Q: An aspartate juts from a helix at this site on RelE, an addiction module toxin from an unclassified Candidatus Omnitrophota bacterium.

The target is: MLNYYENFLVYKGAHYAVYFHAETKDSSIVNEYFERCDDVAQASLLFLVKTMADIGHIYNENKFRIEDRQNKIYCFKPREERFFCFFFTGKKIIITSAYTKKKQKLDRHELKKAIQIRREYSS

The starting antibody Fv is: VH: DVQLQESGPGLVKPSQSLSLTCSVTGYFNLYDGQGSWIRQFPGNKLEWMGYIRRKNREYFNPSLKSRFSITRDTSKNQFFLKLNSVTTEDTATYYCTRKSIRRGFRTFWGQGTSVTVSS VL: DIQLTQTTSSLSASLGDRVTISCRASQDAGGSDNWYQQKPDGTVKLLIYYYGMQASGVPSRFTASGSGRDYSLAISNLEQEDIATYFCQQLLFRPYTFGGGTKLEIK

Backbone model:
Amino acid sequence: MLNYYENFLVYKGAHYAVYFHAETKDSSIVNEYFERCDDVAQASLLFLVKTMADIGHIYNENKFRIEDRQNKIYCFKPREERFFCFFFTGKKIIITSAYTKKKQKLDRHELKKAIQIRREYSS
Amino acid sequence: DVQLQESGPGLVKPSQSLSLTCSVTGYFNLYDGQGSWIRQFPGNKLEWMGYIRRKNREYFNPSLKSRFSITRDTSKNQFFLKLNSVTTEDTATYYCTRKSIRRGFRTFWGQGTSVTVSS
Amino acid sequence: DIQLTQTTSSLSASLGDRVTISCRASQDAGGSDNWYQQKPDGTVKLLIYYYGMQASGVPSRFTASGSGRDYSLAISNLEQEDIATYFCQQLLFRPYTFGGGTKLEIK
């Protein structure tokens, strides 16, 4: 596993450090997605990330919840955006991918992308 | 590190167009980054003018109406301001800015360039 | 538009002091204020972004808080390098307006 995510630190708090997954040392598809979000969605994600990093949990399932128990994929839910993530070694959280929710049900194709990205972090 | 430098004329006559260039140097990345223009009037008041995002998506301060545009040239790592039909009220120091989340949240500002609108 | 008011335009303090700079929004700004430092030479640097988060490389002695309409920046253990003008900016609704600035001087 390559440590490219270290170039895309979102926020480091007392409980976790949160990163965007990166495909190369210079590129992160999910960071690009975040940068295209409107400013309210960006602020909302950063608030949830800061809360998780500083406090270690978010109880409100409308804002953060597990979406796949087998692969332990979680989701930050700022506004209409869905940012998938997982808990990685060393008190890290890796945000894998994101999409804009258009329908009430979770997009299973987008969840499969997040699962595939997590598999890259397995030794 | 990323560095920004504004350039352009320091004096513009009323009713003409103001054109400024922001040159970005330092680390290149595939995102081309987001670019913003902010101006500071005499008396220190700051005004957010607008920004351009990836794929040339633009968002402007409504107070500038249709007078203001931002464009960019990714091959030269530059973005540009154009402000039409200027008046003396457009006299200000103009800053370009860029934000990045690479290695923590950062915002980079240029040094600013002074523009006077005068007959 | 949301207007931001920094009622104190100039502030004088001693090295080692703690100061607080206030910023009041004309309507609820949702906790989304940024804070900037402008040095006398015109150089501008982000200190605090959204919800009181420190920007990369900013010393821990800079802190911010606020909700609703009322926001503040606190600077503890003042140092000579803190001589600057400090601006708030709201990021909830476009246009992203700024406060009028507060000039900090060290006596």

How should I read what follows?

A: The complexes are computer models, so structures and binding outcomes alike are predicted, not measured. H: and L: mark the antibody's heavy and light chains, each numbered sequentially; unprefixed residues are the target's. Each mutant is compared with the parent sequence, the best design so far.

Q: Framework residue L:Tyr49 rests on Leu46. Would methionine in its place give a better binder?

A: No, a worse one is predicted, with no reliable pose. A flexible chain may cover the leucine less well than a ring.

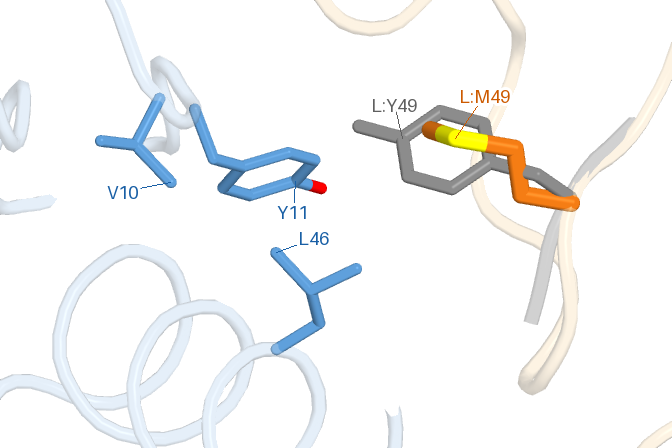
Methionine in place of L:Tyr49 near Val10, Tyr11 and Leu46, with the old side chain gray, the new orange and the target blue. Throughout, dashed lines are the polar contacts of just the one model drawn; only those that persist from model to model count as bonds in the text.

Q: In CDR-H3, H:Arg102 touches Asn7 and forms a salt bridge with Asp26. Does methionine there gain or lose affinity?

A: It loses predicted affinity, and its placement is uncertain. Methionine is long but uncharged, so the missing salt bridge probably matters.

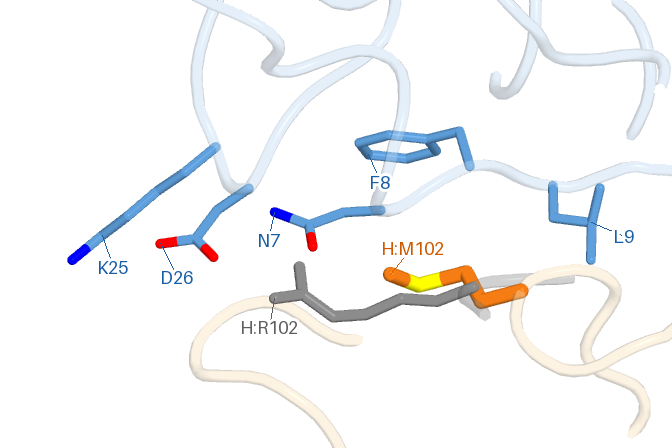
Methionine in place of H:Arg102, with Asn7, Phe8 and Asp26.

Q: Take leucine in place of H:Arg102, plus isoleucine in place of L:Met53, which contacts Tyr11, Leu46 and Lys50 from CDR-L2. Is the target held more firmly?

A: Less firmly, by prediction, with no dependable pose. Asp26 again has no arginine to pair with, though either swap could contribute.

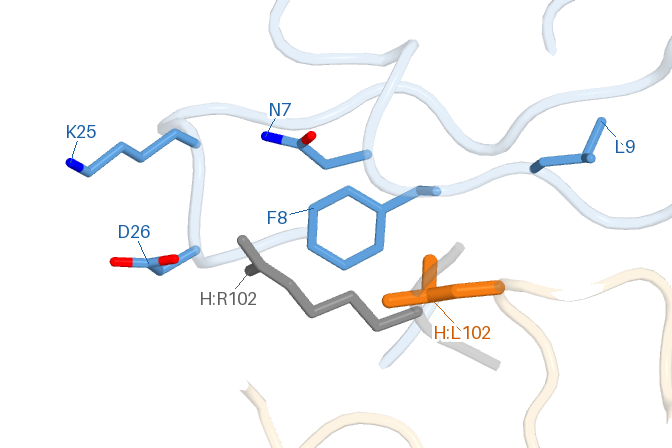
Leucine in place of H:Arg102, with Asn7, Phe8 and Asp26.

Q: Would leucine in place of L:Tyr49, against Leu46, leave binding unaffected?

A: No, predicted binding drops and the pose is unclear. Hydrophobicity alone seems insufficient; tyrosine's ring or hydroxyl may count.

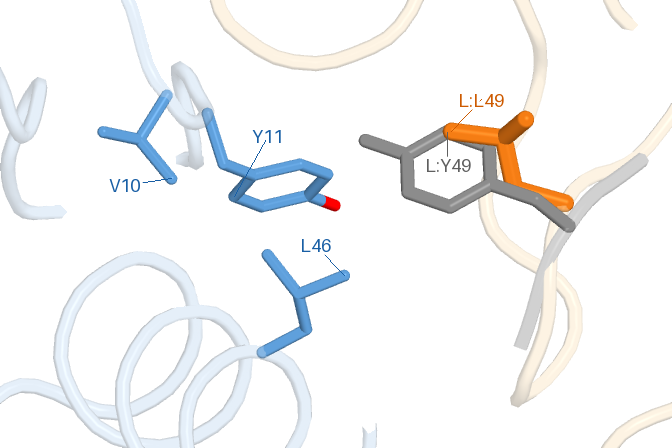
Leucine in place of L:Tyr49, with Val10, Tyr11 and Leu46.

Q: L:Asp33 in CDR-L1 makes no steady target contact. Should leucine there leave binding intact or change it?

A: Change it for the better, in the model, and this becomes the parent sequence. Leucine makes no steady contact either, but L:Tyr49 and L:Tyr51 gain hydrogen bonds to the backbones of Val10 and Ala43, respectively. It may help by positioning those tyrosines.

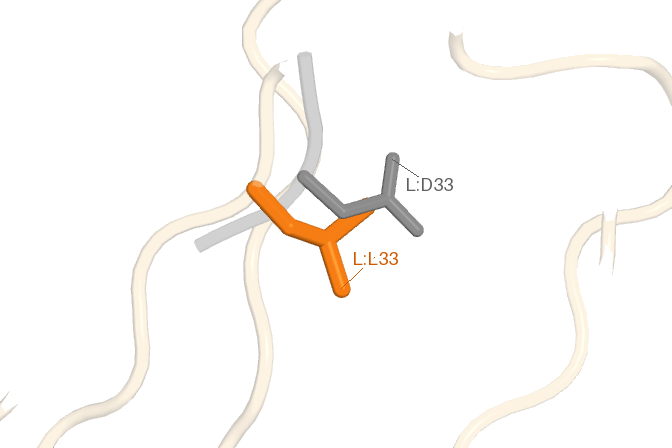
Leucine in place of L:Asp33, with no target residue close enough to draw.

Q: H:Gly104 in CDR-H3 grazes Leu9. Would phenylalanine in its place make a better binder?

A: No, a far worse one is predicted, without a trustworthy pose. There is probably no room for a ring where this loop approaches the target.

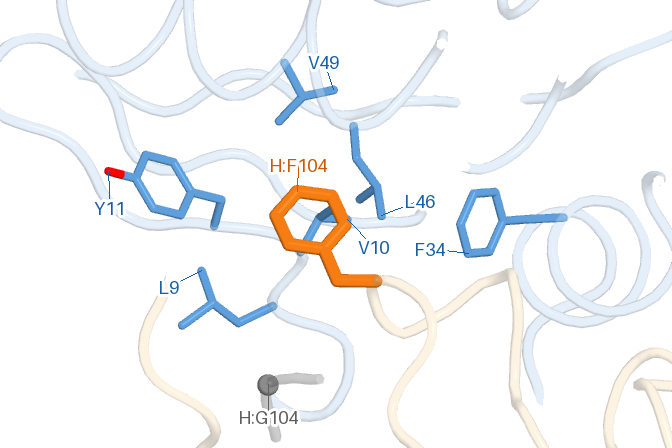
Phenylalanine in place of H:Gly104, laid onto the parent's pose near Leu9, Phe34 and Leu46.

Q: In the same loop, H:Ser100 brushes Glu35. Does glutamate there gain or lose affinity?

A: It loses a great deal of predicted affinity, and no clear pose emerges. A larger, negative side chain plausibly crowds and repels Glu35.

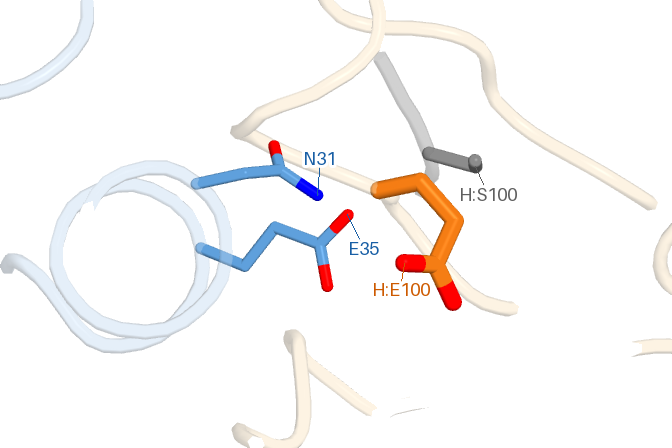
Glutamate in place of H:Ser100, laid onto the parent's pose near Asn31 and Glu35.

Q: H:Arg54 in CDR-H2 lies against Arg36, positive beside positive. Does methionine there hold the target more firmly?

A: Less firmly, the model suggests. Methionine still touches Arg36, so removing the like charge is apparently not enough.

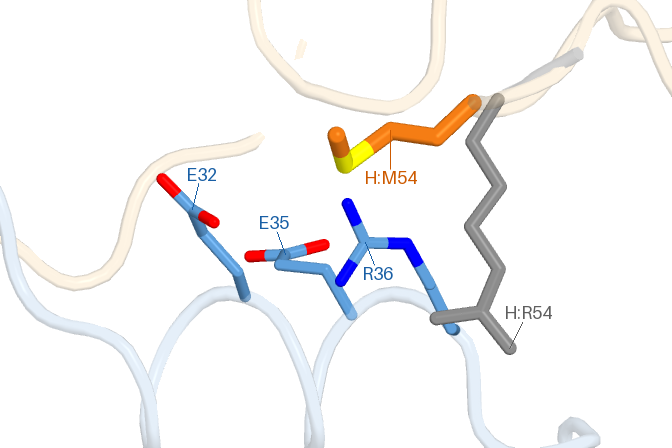
Methionine in place of H:Arg54, with the parent laid onto the new pose near Glu32, Glu35 and Arg36.

Q: Would tyrosine in place of H:Arg54, beside that same arginine, leave binding unaffected?

A: No, predicted binding rises sharply, and the swap joins the parent sequence. Tyrosine sits against Arg36, while H:Ile101 loses contact with Asn31. An aromatic face can stack on arginine's flat, charged end, which may explain the difference from methionine.

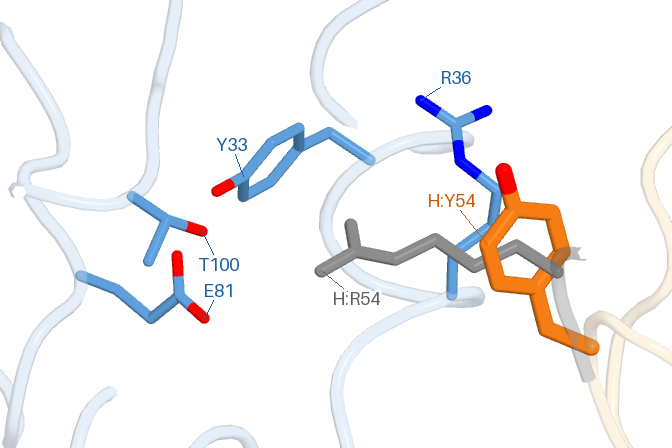
Tyrosine in place of H:Arg54, with Tyr33, Arg36 and Glu81.

Q: Neighboring H:Lys55 has no steady target contact. Does glutamate there leave binding intact or change it?

A: Change it for the worse, as computed. Glutamate makes no steady contact either, so the contacts offer no explanation.

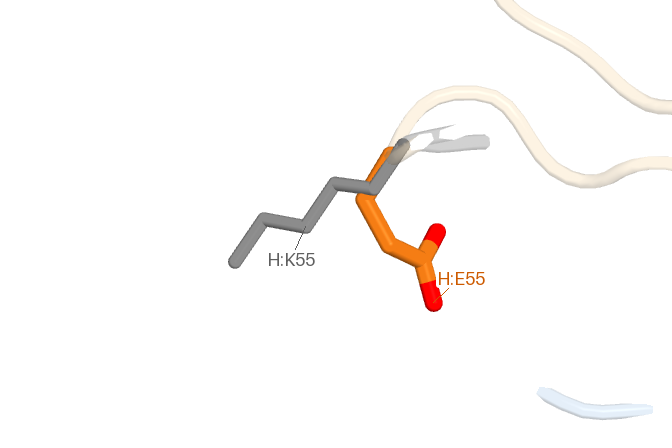
Glutamate in place of H:Lys55, with no target residue close enough to draw.

Q: H:Arg53 in CDR-H2 hydrogen-bonds to the backbone of Arg36 and Cys37 and touches Asp38. Would aspartate there, plus alanine in place of H:Arg102, the partner of Asp26, give a better binder?

A: No, a worse one is predicted. The aspartate makes no steady contact, the alanine touches Phe8, and H:Arg98 loses a salt bridge with Glu35. New hydrogen bonds to Glu35 from H:Ser100 and H:Ile101 apparently cannot offset losing two arginines from an acidic surface.

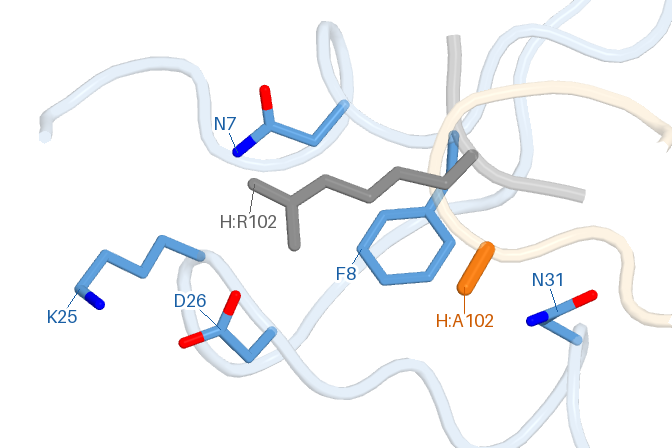
Alanine in place of H:Arg102, with Asn7, Phe8 and Asp26.

Q: H:Gly33 in CDR-H1 skims Glu35. L:Tyr51 in CDR-L2 bonds to Ala43's backbone and leans on Phe47 and Lys50. Do tyrosine in place of H:Gly33 and aspartate in place of L:Tyr51 gain or lose affinity?

A: They lose heavily in the prediction, leaving the pose unresolved. Crowding near Glu35 or lost aromatic packing could be responsible.

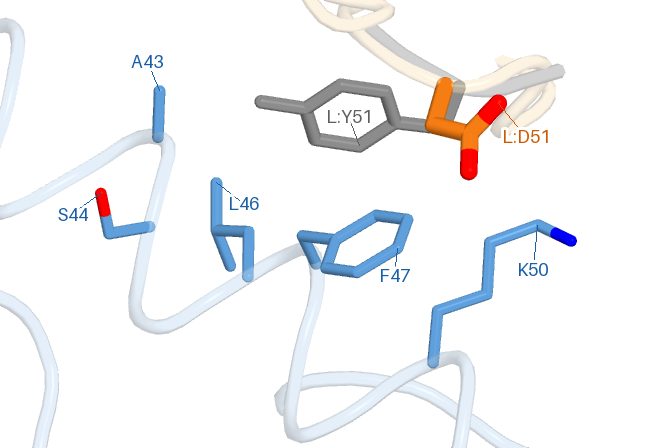
Aspartate in place of L:Tyr51, with Ala43, Phe47 and Lys50.

Q: H:Tyr51 in CDR-H2 touches and hydrogen-bonds to Asp39, and H:Gly104 now shares a backbone hydrogen bond with Leu9. With asparagine in place of H:Tyr51 and leucine in place of H:Gly104, is the target held more firmly?

A: Far less firmly, by prediction, with no convincing pose. Asparagine may fall short of Asp39, and leucine may obstruct the backbone pairing.

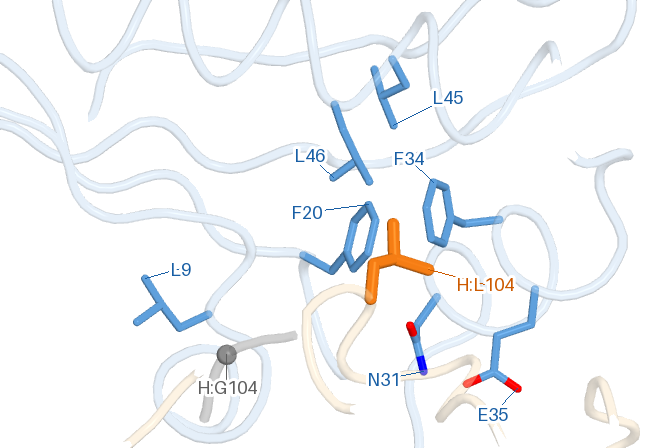
Leucine in place of H:Gly104, laid onto the parent's pose near Leu9, Phe34 and Leu46.

Q: Consider threonine in place of H:Gly104, beside Leu9, with aspartate in place of L:Tyr50, which covers Ala43 and Leu46 from CDR-L2. Is binding unaffected?

A: No, predicted binding drops steeply and the pose is uncertain. Even threonine may be too bulky here, and a charge suits that nonpolar patch poorly, but the effects cannot be separated.

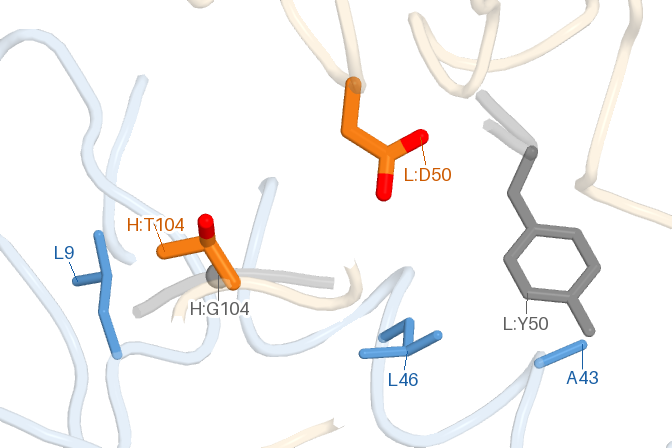
Threonine in place of H:Gly104 and aspartate in place of L:Tyr50, with Leu9, Ala43 and Leu46.

Q: In CDR-H3, H:Ile101 contacts Phe20 and Phe34, and H:Phe105 contacts Leu46. Do leucine in place of H:Ile101 and tyrosine in place of H:Phe105 leave binding intact or change it?

A: Change it for the better, in the model, and both enter the parent sequence. Leucine nestles against Phe34, Glu35 and Gln42, its backbone bonding to Glu35, while tyrosine only grazes Leu46. The H:Arg98 salt bridge with Glu35 disappears, as do hydrogen bonds from H:Arg103's backbone to Asn7 and from L:Tyr49 to Val10. The loop may fit the helices better, but neither swap can take sole credit.

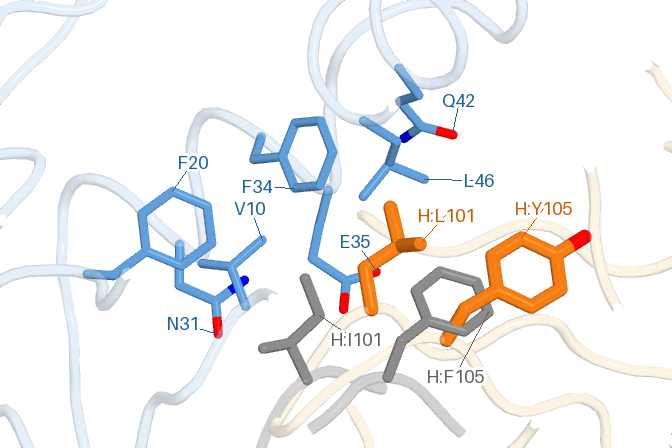
Leucine in place of H:Ile101 and tyrosine in place of H:Phe105, with Phe34, Glu35, Gln42 and Leu46.

Q: H:Asp32 in CDR-H1 forms a salt bridge with Arg36. Would tyrosine there, plus histidine in place of H:Tyr51, which bonds to Asp39, give a better binder?

A: No, a worse one is predicted. Tyrosine touches Arg36 without pairing charges, and histidine hardly reaches Asp39. H:Arg53 trades its bond to Arg36's backbone for a salt bridge with Asp39, which seemingly does not compensate.

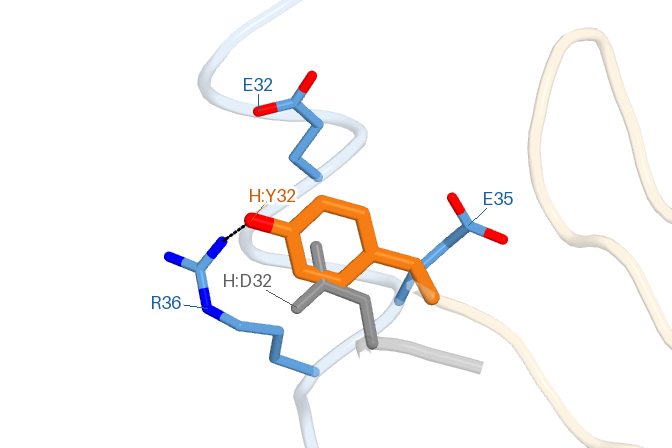
Tyrosine in place of H:Asp32, with Glu32, Glu35 and Arg36.

Q: L:Gly31 in CDR-L1 has no steady target contact. Does arginine there gain or lose affinity?

A: Neither, as predicted, so the parent sequence stays. Arginine just brushes Phe47, probably too peripheral a contact to matter.

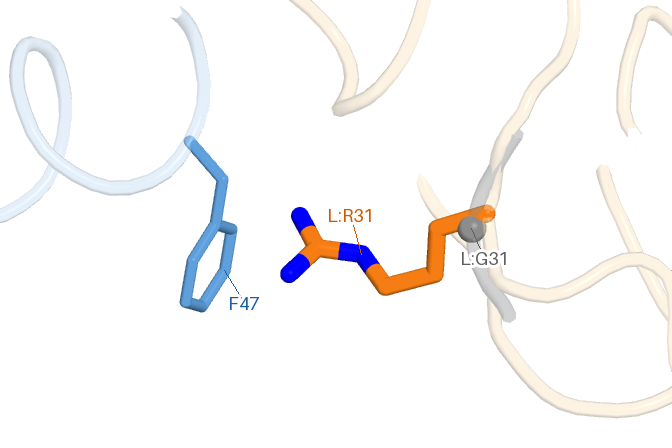
Arginine in place of L:Gly31, with Phe47.

Q: Which design comes out best?

A: The one carrying L:Leu33, H:Tyr54, H:Leu101 and H:Tyr105. It is predicted to bind far better than the start, with a confidently modelled interface.

Its sequence is: VH: DVQLQESGPGLVKPSQSLSLTCSVTGYFNLYDGQGSWIRQFPGNKLEWMGYIRYKNREYFNPSLKSRFSITRDTSKNQFFLKLNSVTTEDTATYYCTRKSLRRGYRTFWGQGTSVTVSS VL: DIQLTQTTSSLSASLGDRVTISCRASQDAGGSLNWYQQKPDGTVKLLIYYYGMQASGVPSRFTASGSGRDYSLAISNLEQEDIATYFCQQLLFRPYTFGGGTKLEIK

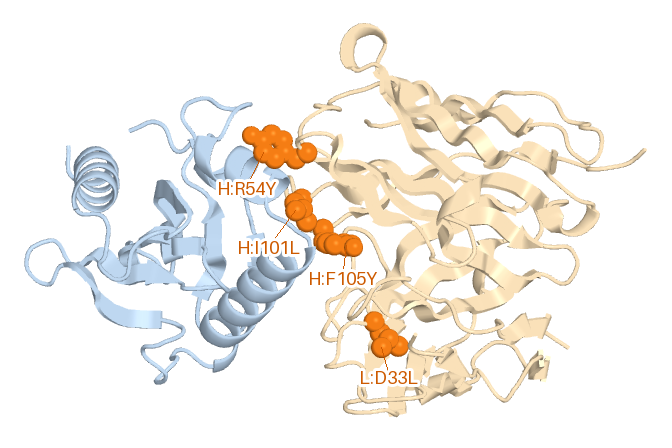
The final complex, target pale blue and binder pale orange, with side chains that differ from the start as orange spheres.

Q: What does this target want from a binder?

A: The predictions favor positive charges and hydrogen-bond donors facing its acidic residues: H:Arg102 at Asp26, H:Arg53 beside Asp38, and H:Gln34, H:Tyr51, H:Lys99, L:Arg94 and L:Tyr96 around Asp39, though several of these were never varied. At Arg36 they favor an aromatic ring, H:Tyr54, alongside an acid, H:Asp32.

The nonpolar surfaces suit H:Leu101 against Phe34, and L:Tyr50 and L:Tyr51 over Ala43, Leu46 and Phe47, with L:Leu33 apparently helping indirectly. H:Gly104 is best kept tiny, its backbone paired with Leu9.

The predictions disfavor aliphatic replacements for L:Tyr49 or H:Arg102, glutamate in place of H:Ser100 or H:Lys55, and probably acids on the hydrophobic patch.